# Designing a minibinder for the propanediol dehydratase medium subunit

The target was the propanediol dehydratase medium subunit from Actinomycetes, possibly a single domain of it.

Target sequence: MADRTITFTGETAAQPGTRSDEVVLGISPAFADFFSQTIIGLSHADVIRQILAGIEEQEVTARCIRVRHSSDLAVVAHTAAKLSGSGIGIGILSRGTSMIHQRDLPRLSSLELFPQSPLMTLETYRSIGSNAAQYAKGESPEPVPTLNDQMARPRWQAKAALLHLKETEQIRKQAKPVEVVAEFAQPSGALGS

Starting binder: GEEKRRRKIEVLELIIKFMKEEFDFQLKQYLRNPKISFKEFLDYIKKNLIKEFIQNIKYLLRD

Folding the sequences together gives this model.
Amino acid sequence: MADRTITFTGETAAQPGTRSDEVVLGISPAFADFFSQTIIGLSHADVIRQILAGIEEQEVTARCIRVRHSSDLAVVAHTAAKLSGSGIGIGILSRGTSMIHQRDLPRLSSLELFPQSPLMTLETYRSIGSNAAQYAKGESPEPVPTLNDQMARPRWQAKAALLHLKETEQIRKQAKPVEVVAEFAQPSGALGS
Amino acid sequence: GEEKRRRKIEVLELIIKFMKEEFDFQLKQYLRNPKISFKEFLDYIKKNLIKEFIQNIKYLLRD
């Protein structure tokens, strides 16, 4: 739907969480701002909706932050994890690359890594939310299944390079993370109102 | 700055390289398929390759 959009509002200073039953979702500088879709054209609104739904179905609280000082996935995810009361965070870049992280792990480690953004579907993002919430509860879920990409076509390589370049241009090196609230626009004309 | 321009040029070179490789591949597939017209092939290229190239250039130029 061309009219489905998401806006992140609030932008107050992000604070460490105190609830043990929460997951923090960290979005990159350009996510749902400079860009609106993943590398394969999934809307950022649908992606966030699915991640949040996965968390909520596990009866865990979600918070969202925008990490503004880095476009590095591990930094985004680990920043989210360190601000999470459970220690569990999710990081996502505009192109769709994602990670589930834990605050006590080294930055270059992760609970789950999803580096092949062309293979990520809306179902994948829902499962990421669900697994993150399960880790927050101290559970050990089966890792989210991934597929091998046999379509490492020049198109994806060029597009990934483009998305990374523009994501990096949106970095504000001195900016601290901000708390954000996801606001979804209503689809126009869907009910004939 | 000069470093930001250099990075944009590197990305542009990558976009052009991969567009050319994809076009060469699609042309070879077209030449092996007797059932489609040249116009149909060009319409496919316009919708699926040129449109994406233009969009990528727009993103590259957007501040």
């Amino acid at each position: 739907m061309a009219d489905r959009t998401i806006t992140f509002t609030g932008e107050t200073a992000a604070q460490p969480g105190t609830r043990s039953d929460e997951v923090v979702l960290g979005i990159s500088p350009a996510f749902a701002d400079f860009f609106s879709q993943t590398i394969i054209g999934l809307s950022h609104a649908d992606v966030i909706r699915q991640i949040l739904a996965g968390i909520e179905e596990q009866e865990v609280t979600a918070r969202c932050i925008r990490v503004r000082h880095s476009s590095d996935l591990a930094v985004v995810a680990h920043t989210a994890a360190k601000l999470s009361g459970s220690g569990i965070g999710i990081g996502i870049l505009s192109r769709g690359t994602s990670m589930i992280h834990q605050r006590d792990l080294p930055r270059l480690s992760s609970l789950e890594l999803f580096p092949q953004s062309p293979l990520m579907t809306l179902e994948t993002y829902r499962s990421i939310g669900s697994n993150a919430a399960q880790y927050a509860k101290g559970e050990s879920p089966e890792p989210v299944p991934t597929l091998n990409d046999q379509m490492a076509r020049p198109r994806w390589q060029a597009k990934a390079a483009l998305l990374h370049l523009k994501e990096t241009e949106q970095i504000r090196k001195q900016a601290k993370p901000v708390e954000v609230v996801a606001e979804f626009a209503q689809p126009s004309g869907a009910l004939g109102s | 700055g000069e470093e930001k321009r250099r990075r944009k040029i590197e990305v542009l070179e990558l976009i052009i390289k991969f567009m050319k490789e994809e076009f060469d591949f699609q042309l070879k597939q077209y030449l092996r398929n007797p059932k489609i017209s040249f116009k149909e092939f060009l319409d496919y290229i316009k919708k699926n390759l040129i449109k994406e190239f233009i969009q990528n250039i727009k993103y590259l130029l957007r501040d």

None of these binders was made or assayed; all structures and binding effects are predictions.

## The binder's first helix and tail

The first mutant combined K8L, I15V and E21R in the binder's first helix and was predicted to be damaging. Lys8 had lain near the target's like-charged Lys166, while Ile15 and Glu21 had grazed target Ala158 and Pro154, respectively. The mutant could not be placed reliably on the target, leaving the cause unclear.

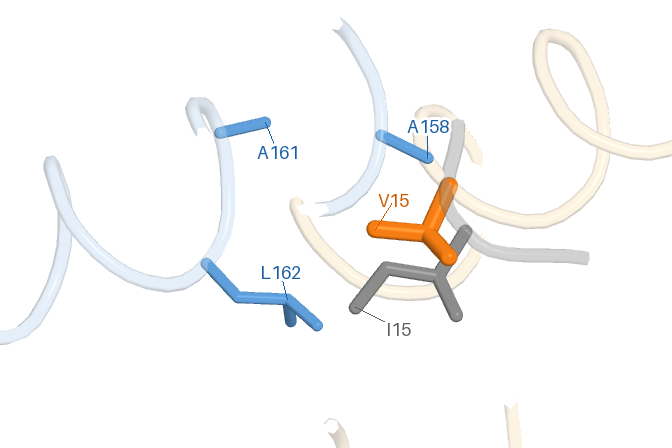
I15V beside target Ala158, Ala161 and Leu162, with the old side chain gray, the new one orange and target residues blue. Only one of the repeated predictions is pictured each time, with dashes for its possible hydrogen bonds; only those that persist from model to model count as bonds in the text.

I15A, F18A and R62F, also made on the starting design, were predicted to be damaging. Binder Phe18 had covered target Pro154, Gln157 and Ala158, and Arg62 in the tail loop had hydrogen-bonded to the backbone of target Phe34. No dependable complex emerged, perhaps because these contacts were removed.

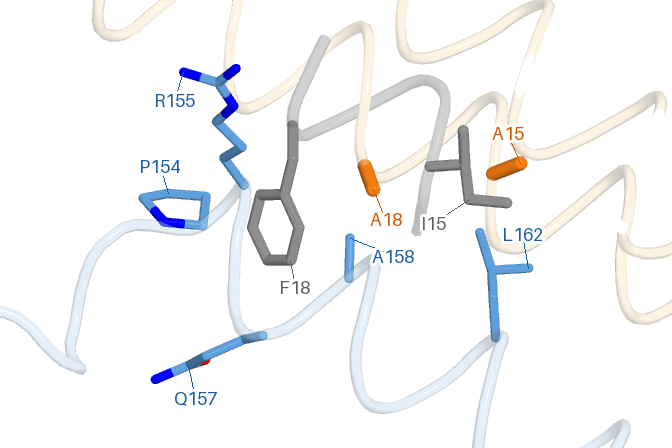
F18A and I15A near target Pro154, Gln157, Ala158 and Leu162.

For I15T, E21A and D63N, the predicted effect was damaging. The original residues had only brushed target Ala158, Pro154 and Phe34, respectively, so their contacts did not explain why the binder's placement became uncertain.

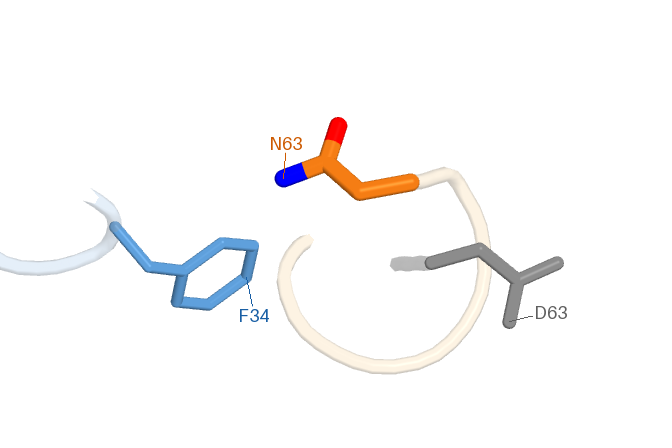
D63N beside target Phe34.

Together, L14V, F18V and L60I were predicted to be damaging, so the starting design stayed. Binder Leu14 and Phe18 had both rested on target Ala158, and Leu60 on target Leu162. Valines may have been too short to reach the target helix, though no reliable structure showed this.

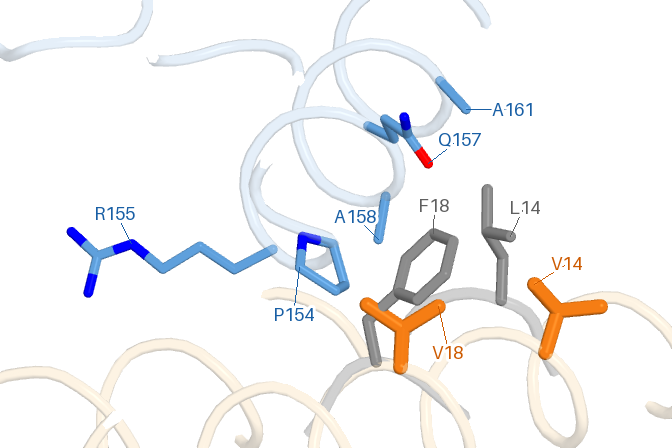
F18V and L14V near target Pro154, Gln157, Ala158 and Ala161.

## Along the target helix around Leu162

K8R, Y59L and R62L were predicted to be strongly advantageous, giving a new best design so far. Binder Arg8 remained near target Lys166 but formed a salt bridge with Glu169. In the binder's second helix, Leu59 kept tyrosine's contacts with target Phe35 and Leu162 and added Phe34 and Lys166, including a backbone hydrogen bond to the latter. Binder Leu62 still lay against target Phe34 but lost the hydrogen bond to it. Leucine may have fitted this largely nonpolar patch better than tyrosine, although no substitution was isolated.

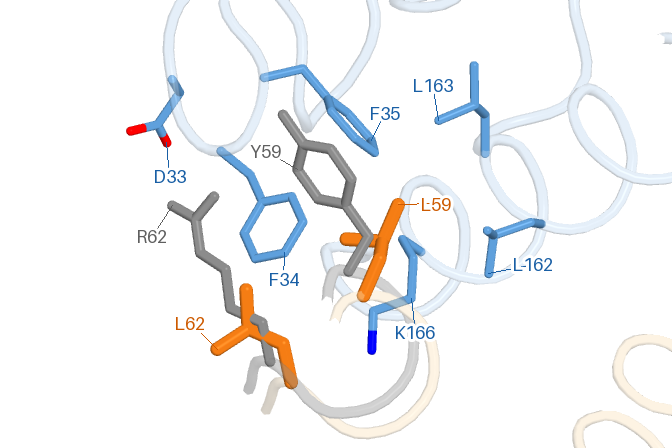
Y59L and R62L among target Phe34, Phe35, Leu162 and Lys166.

I15M alone was predicted to be advantageous and was kept. Where isoleucine had skimmed target Ala158 and Leu162, methionine settled against Leu162, probably because its unbranched chain reached farther. Binder Asn56 also gained a hydrogen bond to target Lys159.

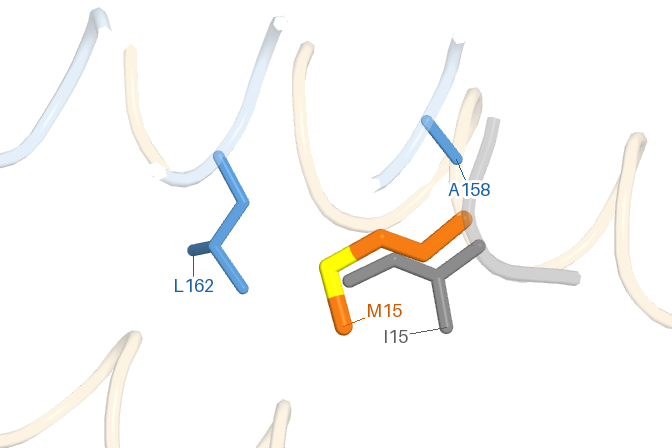
I15M beside target Ala158 and Leu162.

The mutant carrying R8D, Q26H and Y44V was predicted to be severely damaging and had no well-defined placement. Binder Gln26 had scarcely met target Arg153, and Tyr44 had no stable target contact. The likeliest cause was therefore Asp8, which replaced the salt-bridge partner of target Glu169 with a like charge.

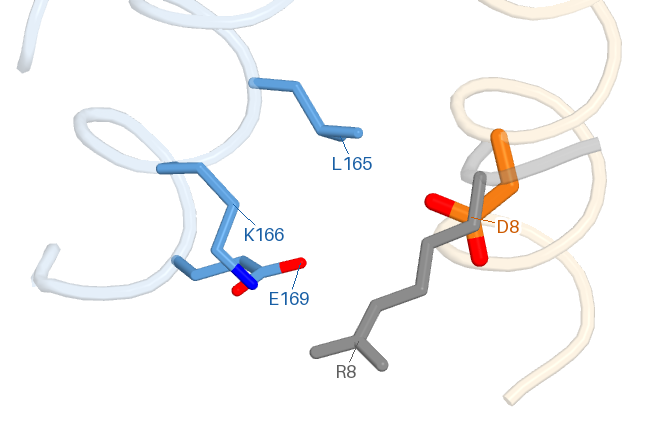
R8D near target Leu165, Lys166 and Glu169.

L14F, F18M and L62K had an advantageous predicted effect and were carried forward. Binder Phe14 extended beyond target Ala158 to Gln157 and Ala161, while Met18 and Lys62 preserved their predecessors' contacts. The ring's broader coverage may have outweighed the loss of the hydrogen bond from binder Asn56 to target Lys159.

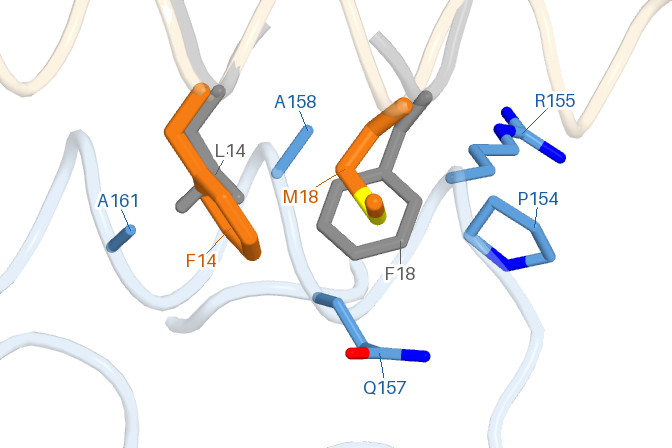
F18M and L14F near target Pro154, Gln157, Ala158 and Ala161.

On its own, L60E was predicted to be severely damaging. Leu60, in the binder's second helix, had leaned on target Leu162 while its backbone hydrogen-bonded to Lys166. Glutamate gave no credible complex, probably because burying a charge against leucine is costly.

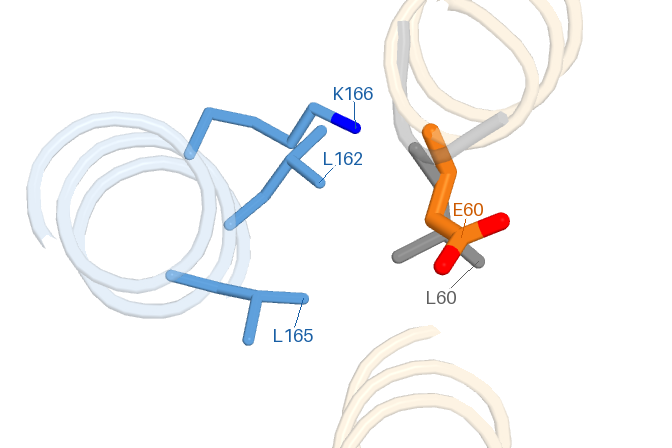
L60E near target Leu162, Leu165 and Lys166.

## The charged borders and the surface between them

The combination of E21K, F25L, Q29E and N56D was predicted to be advantageous and became the best design so far. Binder Glu29 formed a salt bridge with target Arg153, where glutamine had made no lasting contact. Binder Asp56 paired with target Lys159 while staying against Leu162. Lys21 and Leu25 retained the contacts with target Pro154 and Arg153, respectively. Matching acids to this basic stretch plausibly helped, though packing along the binder's first helix also shifted.

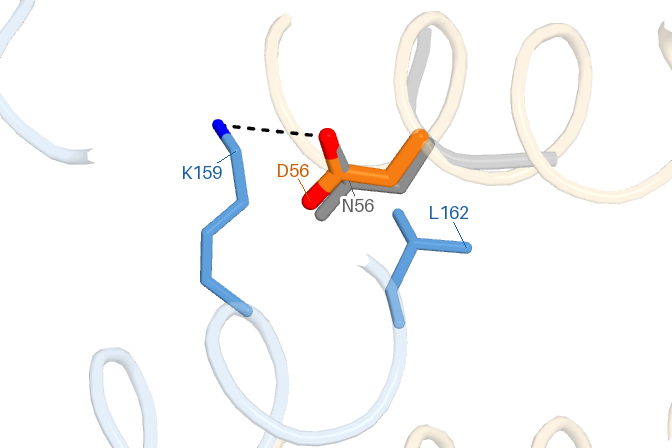
N56D beside target Lys159 and Leu162.

K21L was predicted to be tolerated, with essentially no change, and was not adopted. Either side chain lay against target Pro154, suggesting that this contact did not need a charge.

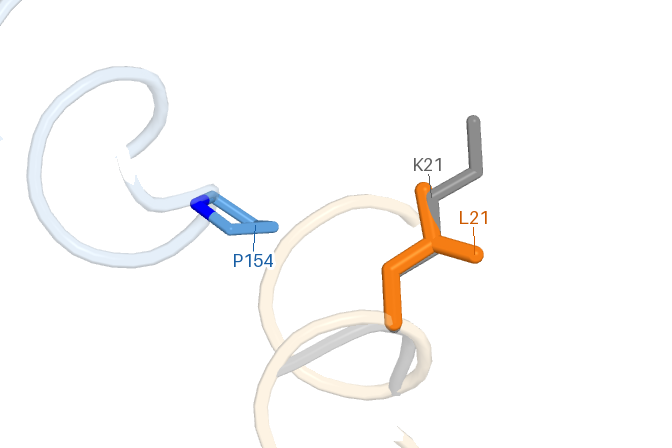
K21L beside target Pro154.

For K4H, R8K, L25I and D56L, a damaging effect was predicted. Binder His4 still touched target Glu169, and Ile25 moved from target Arg153 to Pro154. Lys8 and Leu56, however, lost the salt bridges to target Glu169 and Lys159, a likely cost. Binder Leu59 also left target Phe35, and Leu60 lost its backbone hydrogen bond.

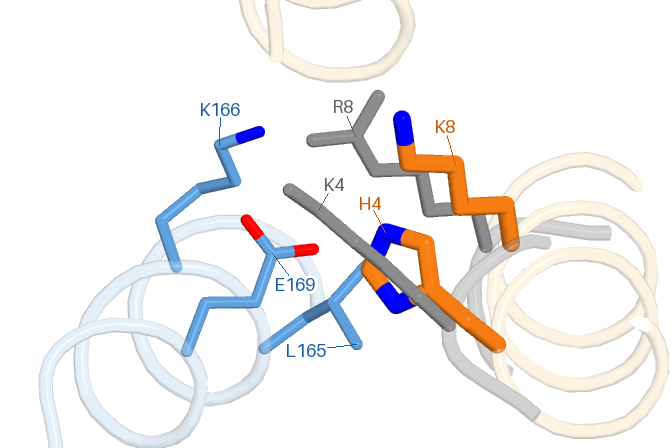
R8K and K4H near target Leu165, Lys166 and Glu169.

K4D, F14V and E52D were likewise predicted to be damaging. Binder Asp4 lost contact with target Glu169, possibly through repulsion. Val14 only grazed target Ala161, and Asp52 bridged to target Lys159 alone, whereas glutamate had also reached Arg155. Shorter side chains seemed to cover this surface less well.

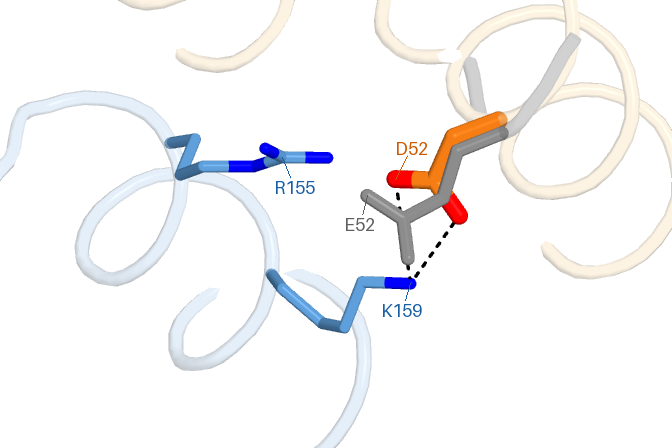
E52D near target Arg155 and Lys159.

K4E, E22V and L59A were predicted to be severely damaging, and the binder found no settled position. Binder Lys4 had touched target Glu169, while Glu22 had formed a salt bridge with target Arg153 and a hydrogen bond to the backbone of Arg155. Binder Leu59 had sat among target Phe34, Phe35, Leu162 and Lys166. Valine cannot make those polar bonds and alanine fills little space, so both ends of the interface probably suffered.

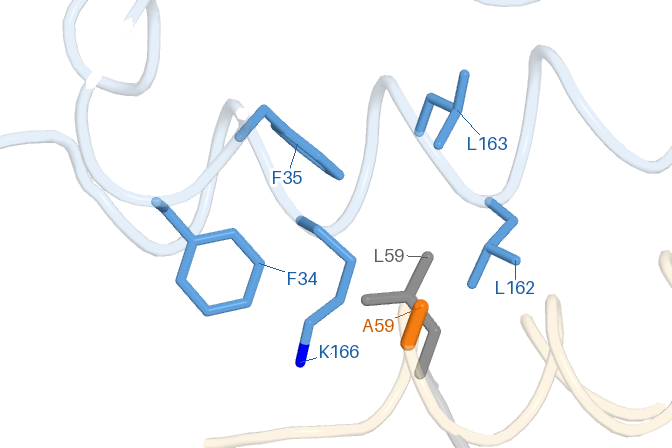
L59A, overlaid on the earlier design's pose, among target Phe34, Phe35, Leu162 and Lys166.

With L25F, E52D, D56F and D63R, the predicted effect was damaging. Binder Phe56 added contact with target Ala158 but gave up the salt bridge to Lys159, and binder Asp52 lost its bridge to the same lysine. Positions 25 and 63 kept their contacts, while binder Glu29 lost its bridge to target Arg153. Extra nonpolar contact apparently could not replace the charge pairs.

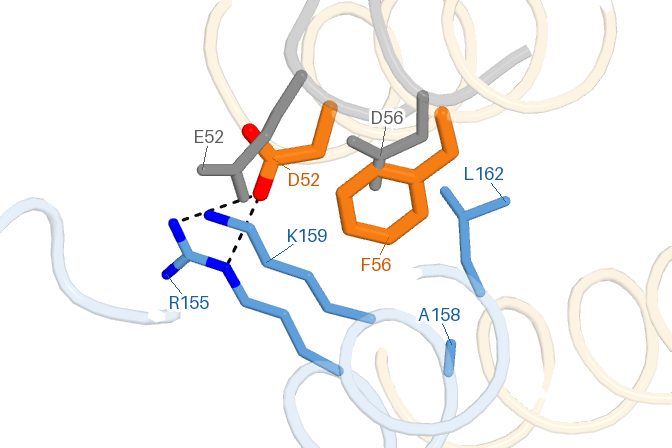
D56F and E52D near target Arg155, Ala158, Lys159 and Leu162.

The mutant with K4H, R7F and L25V was predicted to be damaging. Binder His4 gained a hydrogen bond to target Glu169, and Phe7 rested on target Leu165, which arginine had only brushed. However, Val25 shifted from target Arg153 to Pro154, and binder Met15 and Met19 both came away from target Ala158. These losses may have outweighed the gains at the edge.

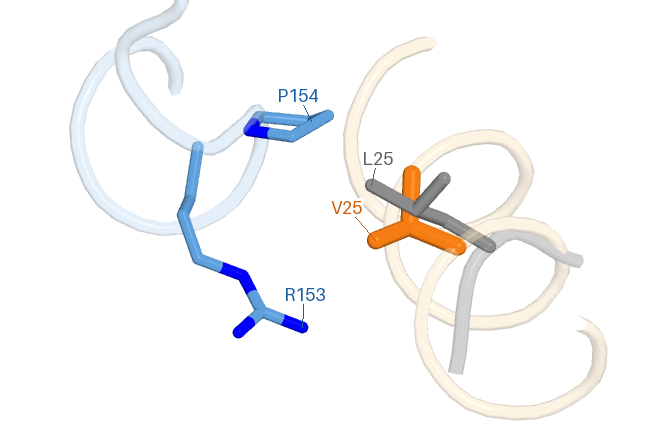
L25V beside target Arg153 and Pro154.

K4L, M15E and L49P had a severely damaging predicted effect, with no trustworthy complex. Binder Lys4 had met target Glu169, Met15 had covered target Ala158 and Leu162, and Leu49 had hardly reached target Arg155. Glu15 would put a charge on a nonpolar surface, and proline could disrupt the binder's second helix; either might explain the result.

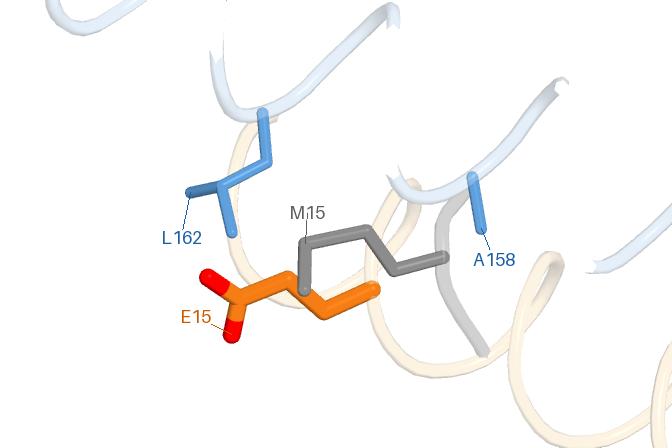
M15E, overlaid on the earlier design's pose, beside target Ala158 and Leu162.

M19K, E22K and E52I were also predicted to be severely damaging, leaving the placement unresolved. Binder Met19 had lain against target Arg155 and Ala158, while Glu22 had paired with target Arg153, and Glu52 with target Arg155 and Lys159. Removing two acids and adding two lysines probably turned attraction to this basic stretch into repulsion.

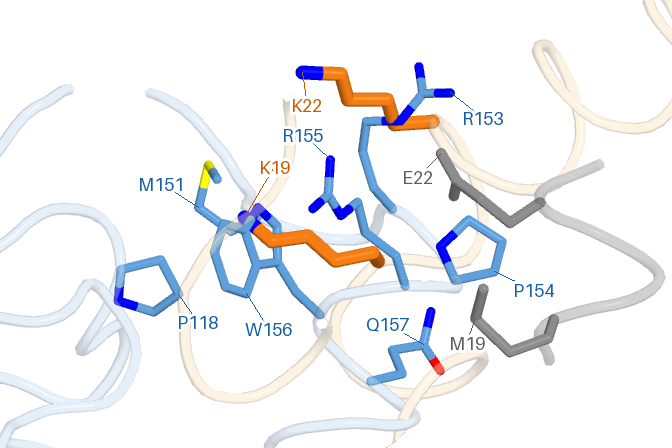
E22K and M19K, overlaid on the earlier design's pose, near target Arg153, Pro154 and Arg155.

## The whole interface

The best design overall was the mutant that added E21K, F25L, Q29E and N56D. Relative to the start, it also carried K8R, L14F, I15M, F18M, Y59L and R62K. The full set was predicted to be strongly advantageous and gave a confidently modelled interface.

Final binder: GEEKRRRRIEVLEFMIKMMKKEFDLQLKEYLRNPKISFKEFLDYIKKNLIKEFIQDIKLLLKD

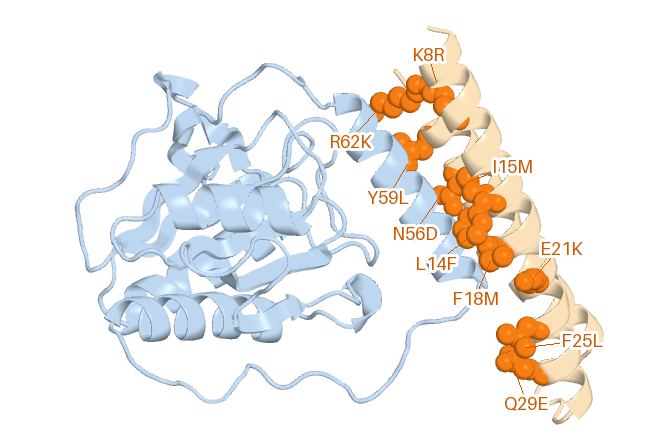
The final complex, with the target pale blue, the binder pale orange and side chains that differ from the start as orange spheres.

The predictions favored nonpolar cover for the target helix from Pro154 to Leu165, supplied by binder Val11, Phe14, Met15, Met18 and Met19. Of these, only Met15 had its benefit isolated. Binder Leu59 and Leu60 completed the cover of target Leu162, with Leu59 also reaching target Phe34 and Phe35, while the binder backbone at 59, 60 and 62 hydrogen-bonded to target Lys166.

Around this core, the predictions favored complementary charges: binder Glu22 and Glu29 for target Arg153, Glu52 for target Arg155 and Lys159, Asp56 for target Lys159, and Arg8 for target Glu169. Binder position 21 accepted either lysine or leucine.

The clearest thing to avoid was an acid at binder position 60. Mutants with several substitutions also argued, less directly, against acids at 4, 8 or 15, small side chains at 14, 18 or 59, proline within the second helix, and removing, shortening or reversing the acids that faced the target's basic stretch.